# Reading a nanobody interface, edit by edit

Our target is a DUF4440 domain-containing protein from Flavobacteriales: MNKTLFLLLLPLLAFSQHPRNMEARKKADTEMIDLLENYGKAYEYEDFESISNYFDYPTTFKAPIGNSILKDKEELIEFYKVARSPVVVGDDYWYSLYKEIKPIWINKDLCILDAFYNRYGKKYNLVTEGRALYMFRKTENGWKIFDVTIVQ

Our starting binder is a nanobody: QVQLQESGGGLVQAGGSLRLSCAASGRIFDNYVFGWFRQAPGKEREFVAAVLWGSPSTYNADSVKGRFTISRDNAKNTVSLQMNSLKPEDTAVYYCAATLILRGSRRGKMYWGQGTQVTVSS

A model of the two together, with the target as the first chain:
């Protein structure tokens, strides 16, 4: 129980603190953040076809315009046309940028991105702040959104 | 250019119904979004309901879901809001609005009606 037990305990503690595990987690976080940033670019340019490729179908959306179950790309594109319109968001909004994206890993195939964003006007003035939860699942075609909740 | 004219506002008892109408003039494309907003005294203007002109799908705020129905008549260039089970908190000026959605543009002009008063008494 003496020196031999002590030596066996040291490797377990060192393994749990190994930089390799930290590097893998940091890389996974960065991959998901970059994915949402690229989605944000498609959203910014109103590239509705590109936006629709980030989703797995059916997908659910909880938003100020109501709760929707969107069964395919056509329904999602129609939803985004309405949801981004000045009729819904107002006419003083010009663009948005993510302020912070926090990955929350449920398991290796399920990640929630807790995203904080700012909306700006034409003169780079802050119009409003927002928060959305994007639920991603890993599919054979990569990571896809299957649920979005706009936090009130 | 699009011009919007609302009608159908008025005074109604709680539990009653009203139908608002928005007549649109000018050239209307399938990529127009039409909607209803409302603004109560001392409050921010809030979204009520919307429709994409070229789509059967409709959208509404949770606060009016199941009570209000937006509809469109493409032949008559009208958008309507059927308002049932009205409550005192539905009292507001109701505005019709429209905008054209263009890919790669966030600069669609917003067209507004003048608003119509809806008053729901207890």
């Amino acid at each position: 129980m003496n020196k031999t037990l002590f030596l066996l305990l040291l490797p377990l503690l060192a393994f749990s603190q190994h930089p390799r595990n930290m590097e893998a987690r940091k890389k996974a976080d960065t991959e998901m953040i970059d994915l949402l940033e690229n989605y944000g670019k498609a959203y910014e340019y109103e590239d509705f076809e590109s936006i629709s490729n980030y989703f797995d179908y059916p997908t659910t959306f909880k938003a100020p315009i109501g709760n929707s179950i969107l069964k395919d790309k056509e329904e999602l594109i129609e939803f985004y046309k309405v949801a981004r319109s000045p009729v819904v968001v107002g006419d003083d909004y010009w663009y948005s940028l993510y302020k912070e994206i926090k990955p929350i890993w449920i398991n290796k195939d399920l990640c929630i991105l807790d995203a904080f964003y700012n909306r700006y006007g034409k003169k780079y003035n802050l119009v409003t702040e927002g928060r959305a939860l994007y639920m991603f699942r890993k599919t054979e075609n990569g990571w896809k959104i299957f649920d979005v909740t706009i936090v009130q | 250019q699009v011009q919007l004219q609302e009608s159908g506002g008025g005074l109604v008892q709680a539990g009653g119904s009203l139908r608002l109408s928005c007549a649109a003039s000018g050239r209307i494309f399938d990529n127009y979004v039409f909607g209803w907003f409302r603004q109560a005294p001392g409050k921010e203007r809030e979204f009520v309901a919307a429709v994409l002109w070229g789509s059967p799908s409709t959208y509404n705020a949770d606060s009016v879901k199941g009570r209000f129905t937006i509809s469109r008549d493409n032949a008559k260039n009208t958008v309507s809001l059927q308002m049932n089970s009205l409550k005192p908190e539905d009292t507001a000026v109701y505005y019709c609005a429209a905008t054209l959605i263009l890919r790669g543009s966030r600069r669609g002009k917003m067209y507004w009606g003048q608003g119509t008063q809806v008053t729901v008494s207890s």

We number residues sequentially along each chain, without an antibody numbering scheme. Every structure and binding outcome we discuss is computed, and none has been measured at the bench.

The site centres on a largely helical stretch of the target, from Glu75 to Val87. It offers nonpolar surface at Phe79, Val82, Pro86 and Val87, alongside charged Glu78 and Lys81. Target loops add Glu46 and Ile65, and a strand adds Trp94. The nanobody meets this surface with all three CDR loops and some framework, and its starting sequence is our initial running best.

## 1. G35S/G108D

We begin with two binder glycines: Gly35 in CDR1 grazes target Val87, and Gly108 in CDR3 grazes target Pro86. The mutant is predicted to be far looser than the running best.

No reliable binding arrangement emerges. Both edits add a polar side chain near nonpolar surface and restrict the backbone, so either could be responsible.

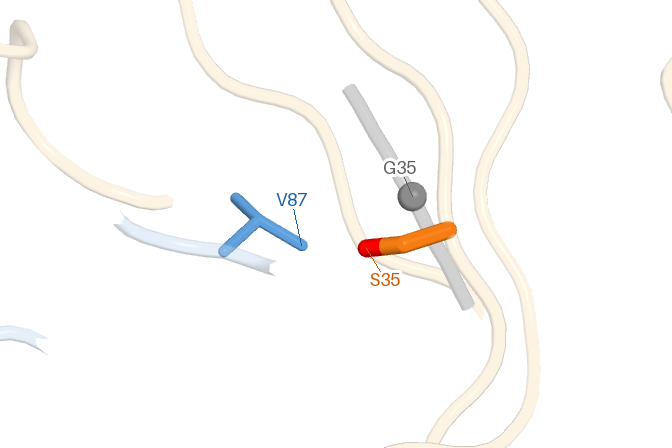
G35S beside target Val87, with the old side chain in gray, the new one in orange and target residues in blue. Dashes in these pictures mark polar contacts in a single prediction; the description keeps to bonds found in a majority of the models.

## 2. Y59N/A98V

In the binder's CDR2, Tyr59 rests against target Ile65, Phe79 and Val82, while Ala98 in CDR3 just brushes Val87. What follows from this pair of edits is a severe impairment of predicted binding.

The complex cannot be modelled with confidence. Small, polar asparagine probably cannot cover the hydrophobic patch as a ring does, though Val98 may also crowd its surroundings.

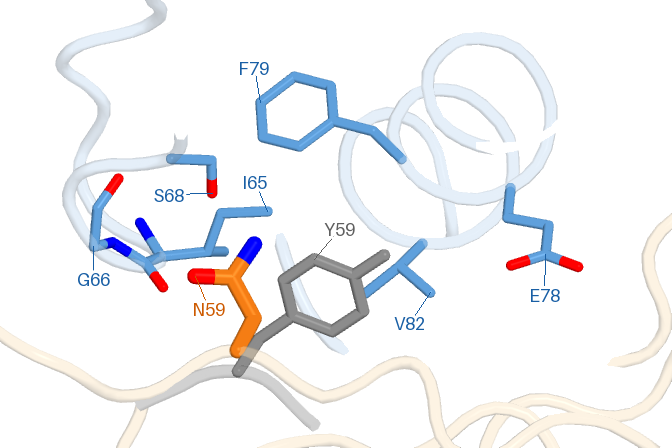
Y59N, laid onto the earlier design's pose, near target Ile65, Phe79 and Val82.

## 3. G108L

Now binder Gly108, with its faint touch on target Pro86, changes alone. Following G108L, computed binding is essentially unaltered, and we keep the starting design.

Leucine finds no lasting partner. Elsewhere, binder Arg103 gains packing on target Asp47, while binder Asn60 loses its backbone hydrogen bond to Gly66 and binder Thr99 loses its packing on Val87. Position 108 seems to have room, which points tentatively to Ser35 in our first mutant, although leucine cannot tell us how aspartate behaves.

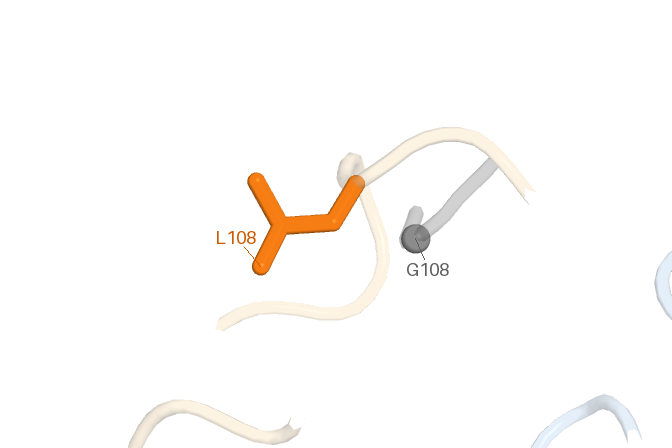
G108L, with no target residue close enough to draw.

## 4. N31W/V33Y

In CDR1, binder Asn31 hydrogen-bonds to target Lys81, and Val33 nestles against target Val82, Ser85 and Val87. With large aromatics at both positions, we expect much weaker binding than the running best.

The mutant has no dependable placement on the target. Tyrosine may overfill valine's space, and tryptophan probably gives up the hydrogen bond, but we cannot separate these effects.

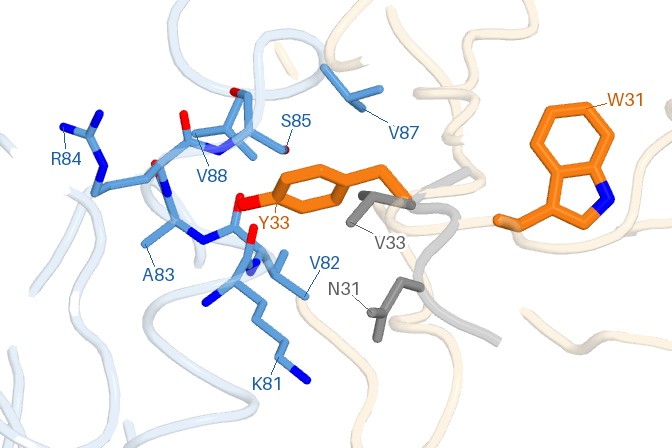
N31W/V33Y, laid onto the earlier design's pose, near target Lys81, Val82, Ser85 and Val87.

## 5. Y59K/A97L

This mutant replaces binder Tyr59, which covers target Ile65, Phe79 and Val82, and Ala97 in CDR3, which skims Val87. For this binder, the pair greatly hinders predicted binding.

Again the docking is uncertain. Lysine would bring a charge to a hydrophobic patch, a plausible cost, but the bulk of Leu97 could matter too.

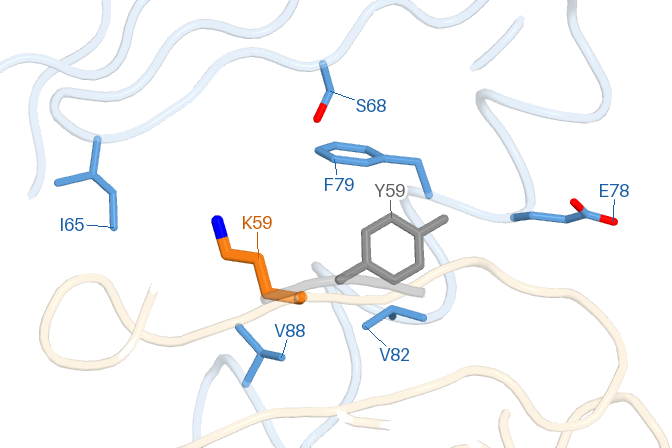
Y59K with target Ile65, Phe79 and Val82 among its neighbours.

## 6. I101V

Binder Ile101, in CDR3, leans on target Phe48, Lys81 and Ser85, and this edit trims it by a carbon. Its modelled hold on the target is neither tighter nor looser, so the running best stands.

Valine keeps Phe48 and Lys81 but lets go of Ser85. Apparently a smaller branched hydrophobe is enough here.

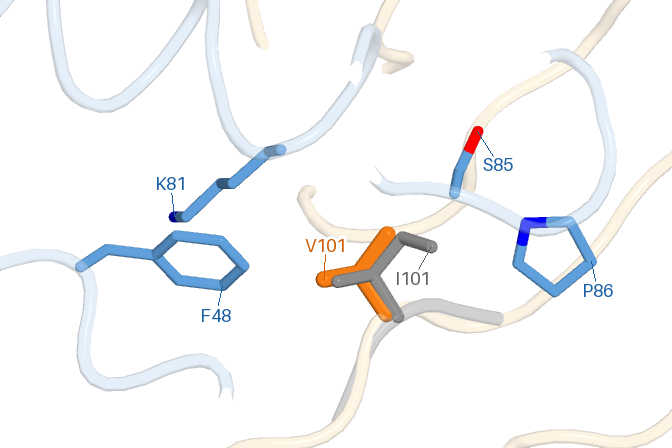
I101V with target Phe48, Lys81, Ser85 and Pro86.

## 7. N31F/G35S

Here we change binder Asn31, the hydrogen-bond partner of target Lys81, and Gly35, at the edge of target Val87. The prediction is a far looser binder than the running best.

No trustworthy complex appears. Phenylalanine cannot reproduce asparagine's hydrogen bond, and serine may not fit at 35. Both aromatics at 31 and both uses of Ser35 have now fared badly, always alongside another edit.

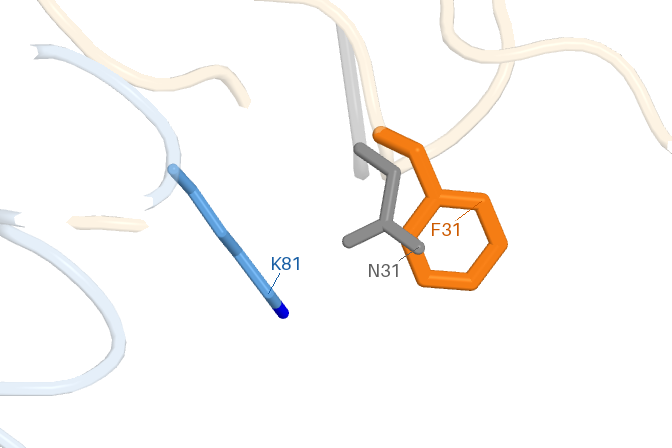
N31F, laid onto the earlier design's pose, beside target Lys81.

## 8. N31D

This edit turns the amide of binder Asn31, hydrogen-bonded to target Lys81, into a carboxylate. What follows is enhanced predicted binding, and N31D becomes the running best.

Asp31 forms a salt bridge with Lys81. Aspartate has nearly the shape of asparagine, so it probably adds charge attraction without the repacking that an aromatic would demand.

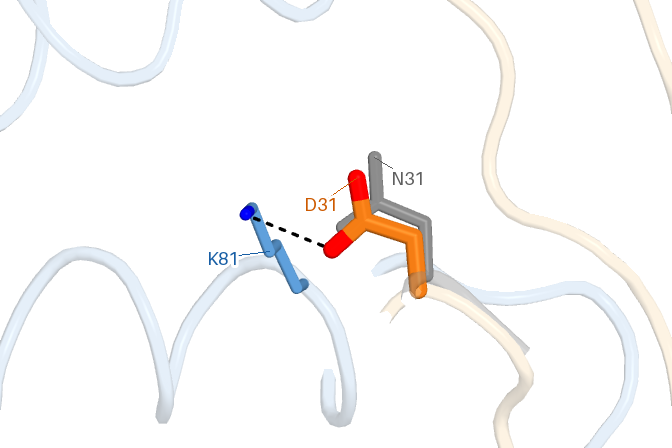
N31D beside target Lys81.

## 9. L100V/K109E

Neither Leu100 nor Lys109, both in the binder's CDR3, keeps regular contact with the target. Following these edits, computed binding is reduced, and we stay with N31D alone.

The new residues make no stable contacts either, so the interface does not explain the loss. A change in loop shape or overall charge is possible.

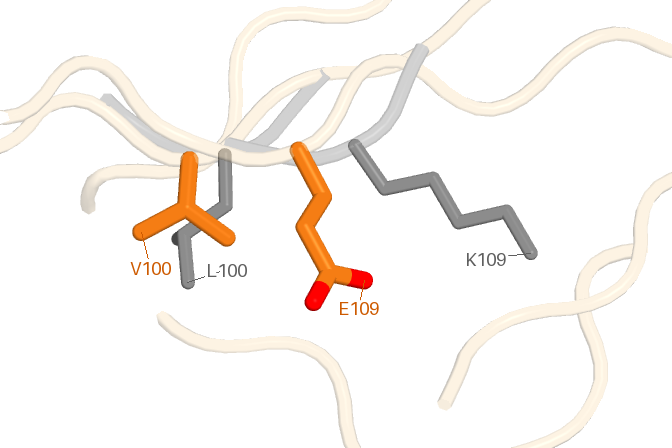
L100V/K109E, with no target residue within drawing range.

## 10. G35L/I101E

Binder Gly35 lightly touches target Val87, and in the running best Ile101 sits against target Phe48 and Ser85. This mutant is expected to bind much more weakly.

We get no convincing bound structure. Glutamate puts a charge where isoleucine and valine both serve, and leucine may crowd position 35. Every mutant lacking Gly35 has done poorly, though none isolates that edit.

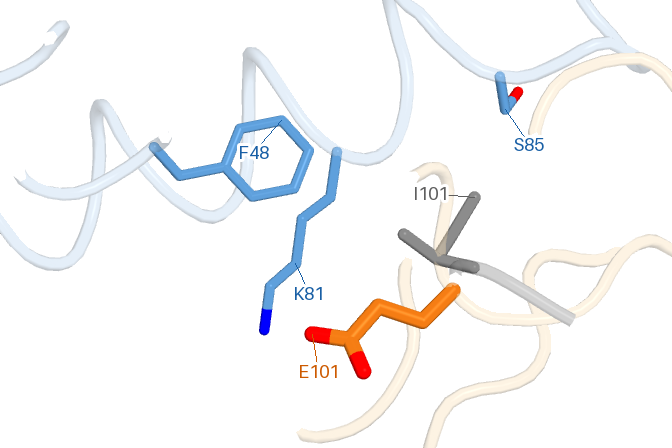
I101E, laid onto the earlier design's pose, near target Phe48, Lys81 and Ser85.

## 11. F29S/Y32D

Two aromatics in the binder's CDR1, Phe29 and Tyr32, have no persistent target contact, and both become small and polar. For this binder, the pair greatly helps predicted binding, and we carry both forward with N31D.

Neither new residue settles against the target. Elsewhere, binder Thr99 gains a hydrogen bond to the backbone of target Val87. Meanwhile binder Phe47 leaves target Val88, Ile101 leaves Phe48, and Asn60 loses its backbone bond to Gly66.

Perhaps CDR1 relaxes and the nanobody seats differently, or Asp32 suits the positive charge around target Lys81. The contacts do not fully explain so large a gain, and we cannot credit either edit alone.

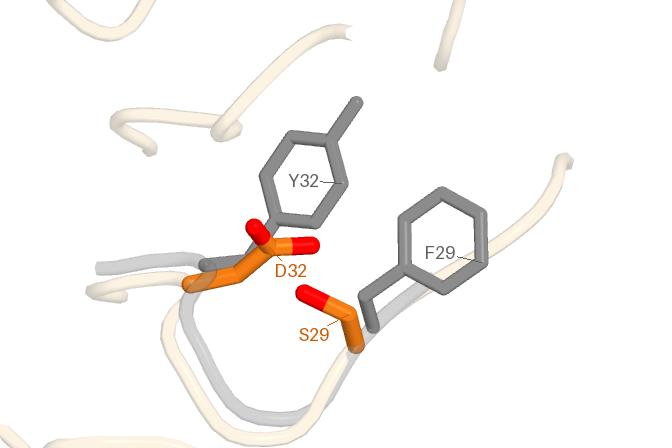
F29S/Y32D, with no target residue near enough to show.

## 12. M110W

Binder Met110, in CDR3, lies against target Pro86, Val87 and Asp91. With tryptophan there, the modelled hold is far looser, and we keep methionine.

Trp110 retains those partners and even reaches target Gly90, but binder Thr99 loses its hydrogen bond to the Val87 backbone. The rigid ring may wedge the loop out of position. Touching more of the target need not mean a better fit.

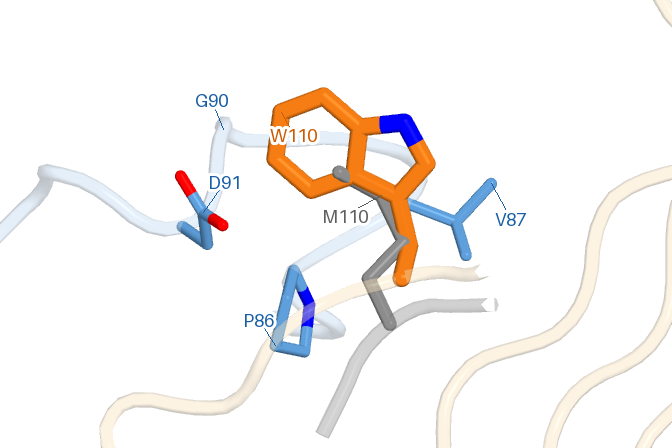
M110W with target Pro86, Val87, Gly90 and Asp91.

## 13. L102R/M110L

Binder Leu102, in CDR3, has no consistent partner, while Met110 touches target Pro86, Val87 and Asp91. This mutant is predicted to be tighter than the running best, and both edits are carried forward.

Leu110 keeps methionine's partners, Arg102 remains free of steady contact, and binder Arg107 gains a salt bridge with target Glu46. Compact leucine may fit where tryptophan does not, or Arg102 may shift the loop. The credit belongs to the pair.

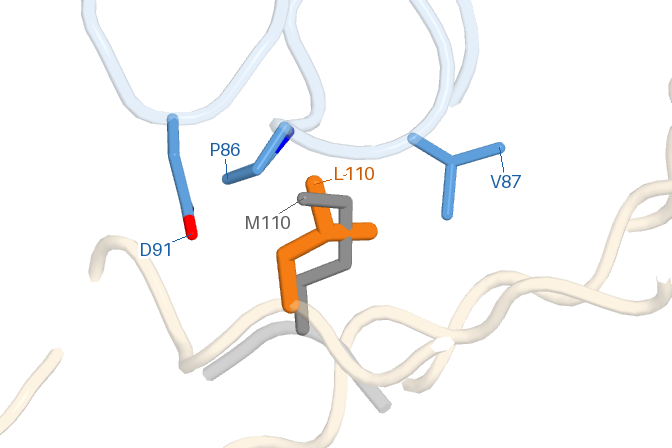
M110L with target Pro86, Val87 and Asp91.

## 14. S57K/R107Y

Binder Ser57, in CDR2, grazes target Glu78. Binder Arg107 pairs with target Glu46 and rests on Trp94, although it also lies near the like charge of Arg84. These edits bring a predicted impairment, and neither is kept.

Tyr107 packs against Glu46, without the salt bridge or the Trp94 contact. Lys57 merely brushes target Ser68, Ile69, Leu70 and Glu75. Losing arginine's interactions may outweigh the relief from repulsion, though Lys57 could contribute.

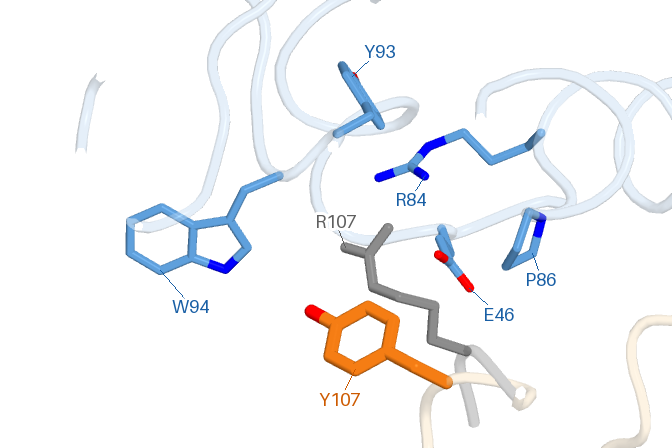
R107Y with target Glu46, Arg84 and Trp94 among the residues drawn.

## 15. V33L/T99Q

Binder Val33 fits against target Val82, Ser85 and Val87, while Thr99 touches Pro86 and hydrogen-bonds to the Val87 backbone. Following these edits, computed binding is sharply reduced, so the running best stays.

Leu33 loses Ser85, and Gln99 packs on Ser85 and Pro86 without the hydrogen bond. In CDR2, binder Leu52 gains target Val82 while Ser55 loses its packing on Glu78. Both replacements are longer, suggesting that this region prefers short side chains, though either edit could dominate.

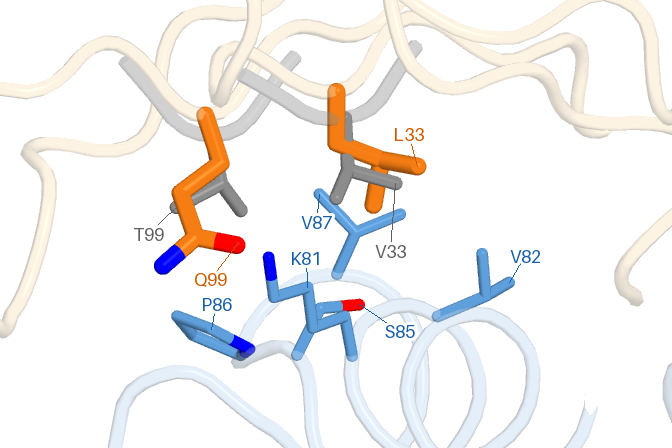
V33L/T99Q with target Val82, Ser85, Pro86 and Val87 nearby.

## 16. Y59M

In the running best, binder Tyr59 covers target Ile65, Phe79 and Val82 and hydrogen-bonds to the Phe79 backbone. With methionine in its place, we expect much weaker binding, and tyrosine stays.

Met59 keeps the packing and adds target Ala83, but the hydrogen bond disappears. Binder Ala97 loses target Val87, and Arg107 loses its bridge to Glu46. New contacts from binder Asp62 to target Pro64 and from Arg106 to Tyr45 do not compensate.

Hydrophobicity alone seems insufficient. Tyrosine probably matters for its flat ring and hydroxyl together, which also fits the poor mutants carrying asparagine or lysine here.

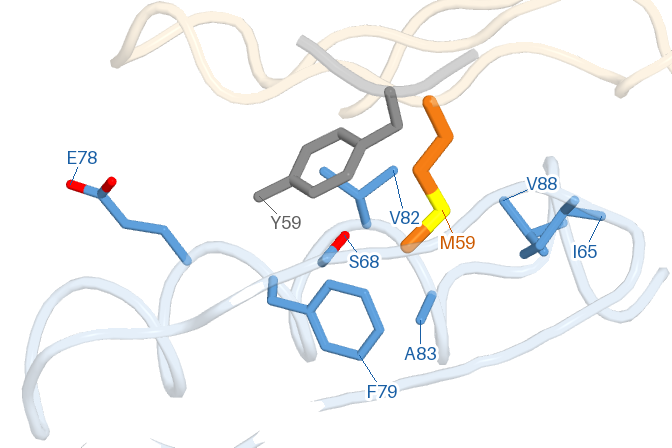
Y59M with target Ile65, Phe79, Val82 and Ala83 among its neighbours.

## What this target asks of a binder

Our best design carries F29S/N31D/Y32D/L102R/M110L: QVQLQESGGGLVQAGGSLRLSCAASGRISDDDVFGWFRQAPGKEREFVAAVLWGSPSTYNADSVKGRFTISRDNAKNTVSLQMNSLKPEDTAVYYCAATLIRRGSRRGKLYWGQGTQVTVSS

It is predicted to bind far better than the starting nanobody, with a confidently modelled interface.

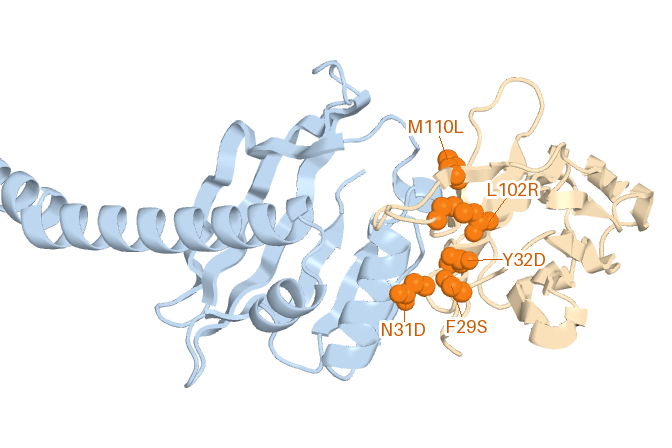
The whole final complex, with the target in pale blue, the binder in pale orange and side chains that differ from the start as orange spheres.

The predictions favor a close fit over the target's nonpolar surface. Binder Tyr59 covers Ile65, Phe79 and Val82, with a hydrogen bond to the backbone. Target Val87 is surrounded by binder Val33, Phe37, Ala97, Thr99 and Leu110. Here the preference appears to be for a small hydrophobe at 33, a short hydrogen-bond donor at 99 and a medium aliphatic side chain at 110.

Around that core, they favor complementary polar groups: binder Asp31 for target Lys81, Arg107 for Glu46 and Trp94, and Ser55 for Glu78. Small polar residues at binder positions 29 and 32 help as a pair without steady target contact, and Arg102 is favored in company with Leu110.

The clearest edits to avoid are methionine for binder Tyr59 and tryptophan at 110. On the weaker evidence of paired edits, the predictions also discourage replacing Gly35, enlarging 33 or 99, placing aromatics at 31, putting an acid at 101 and giving up Arg107.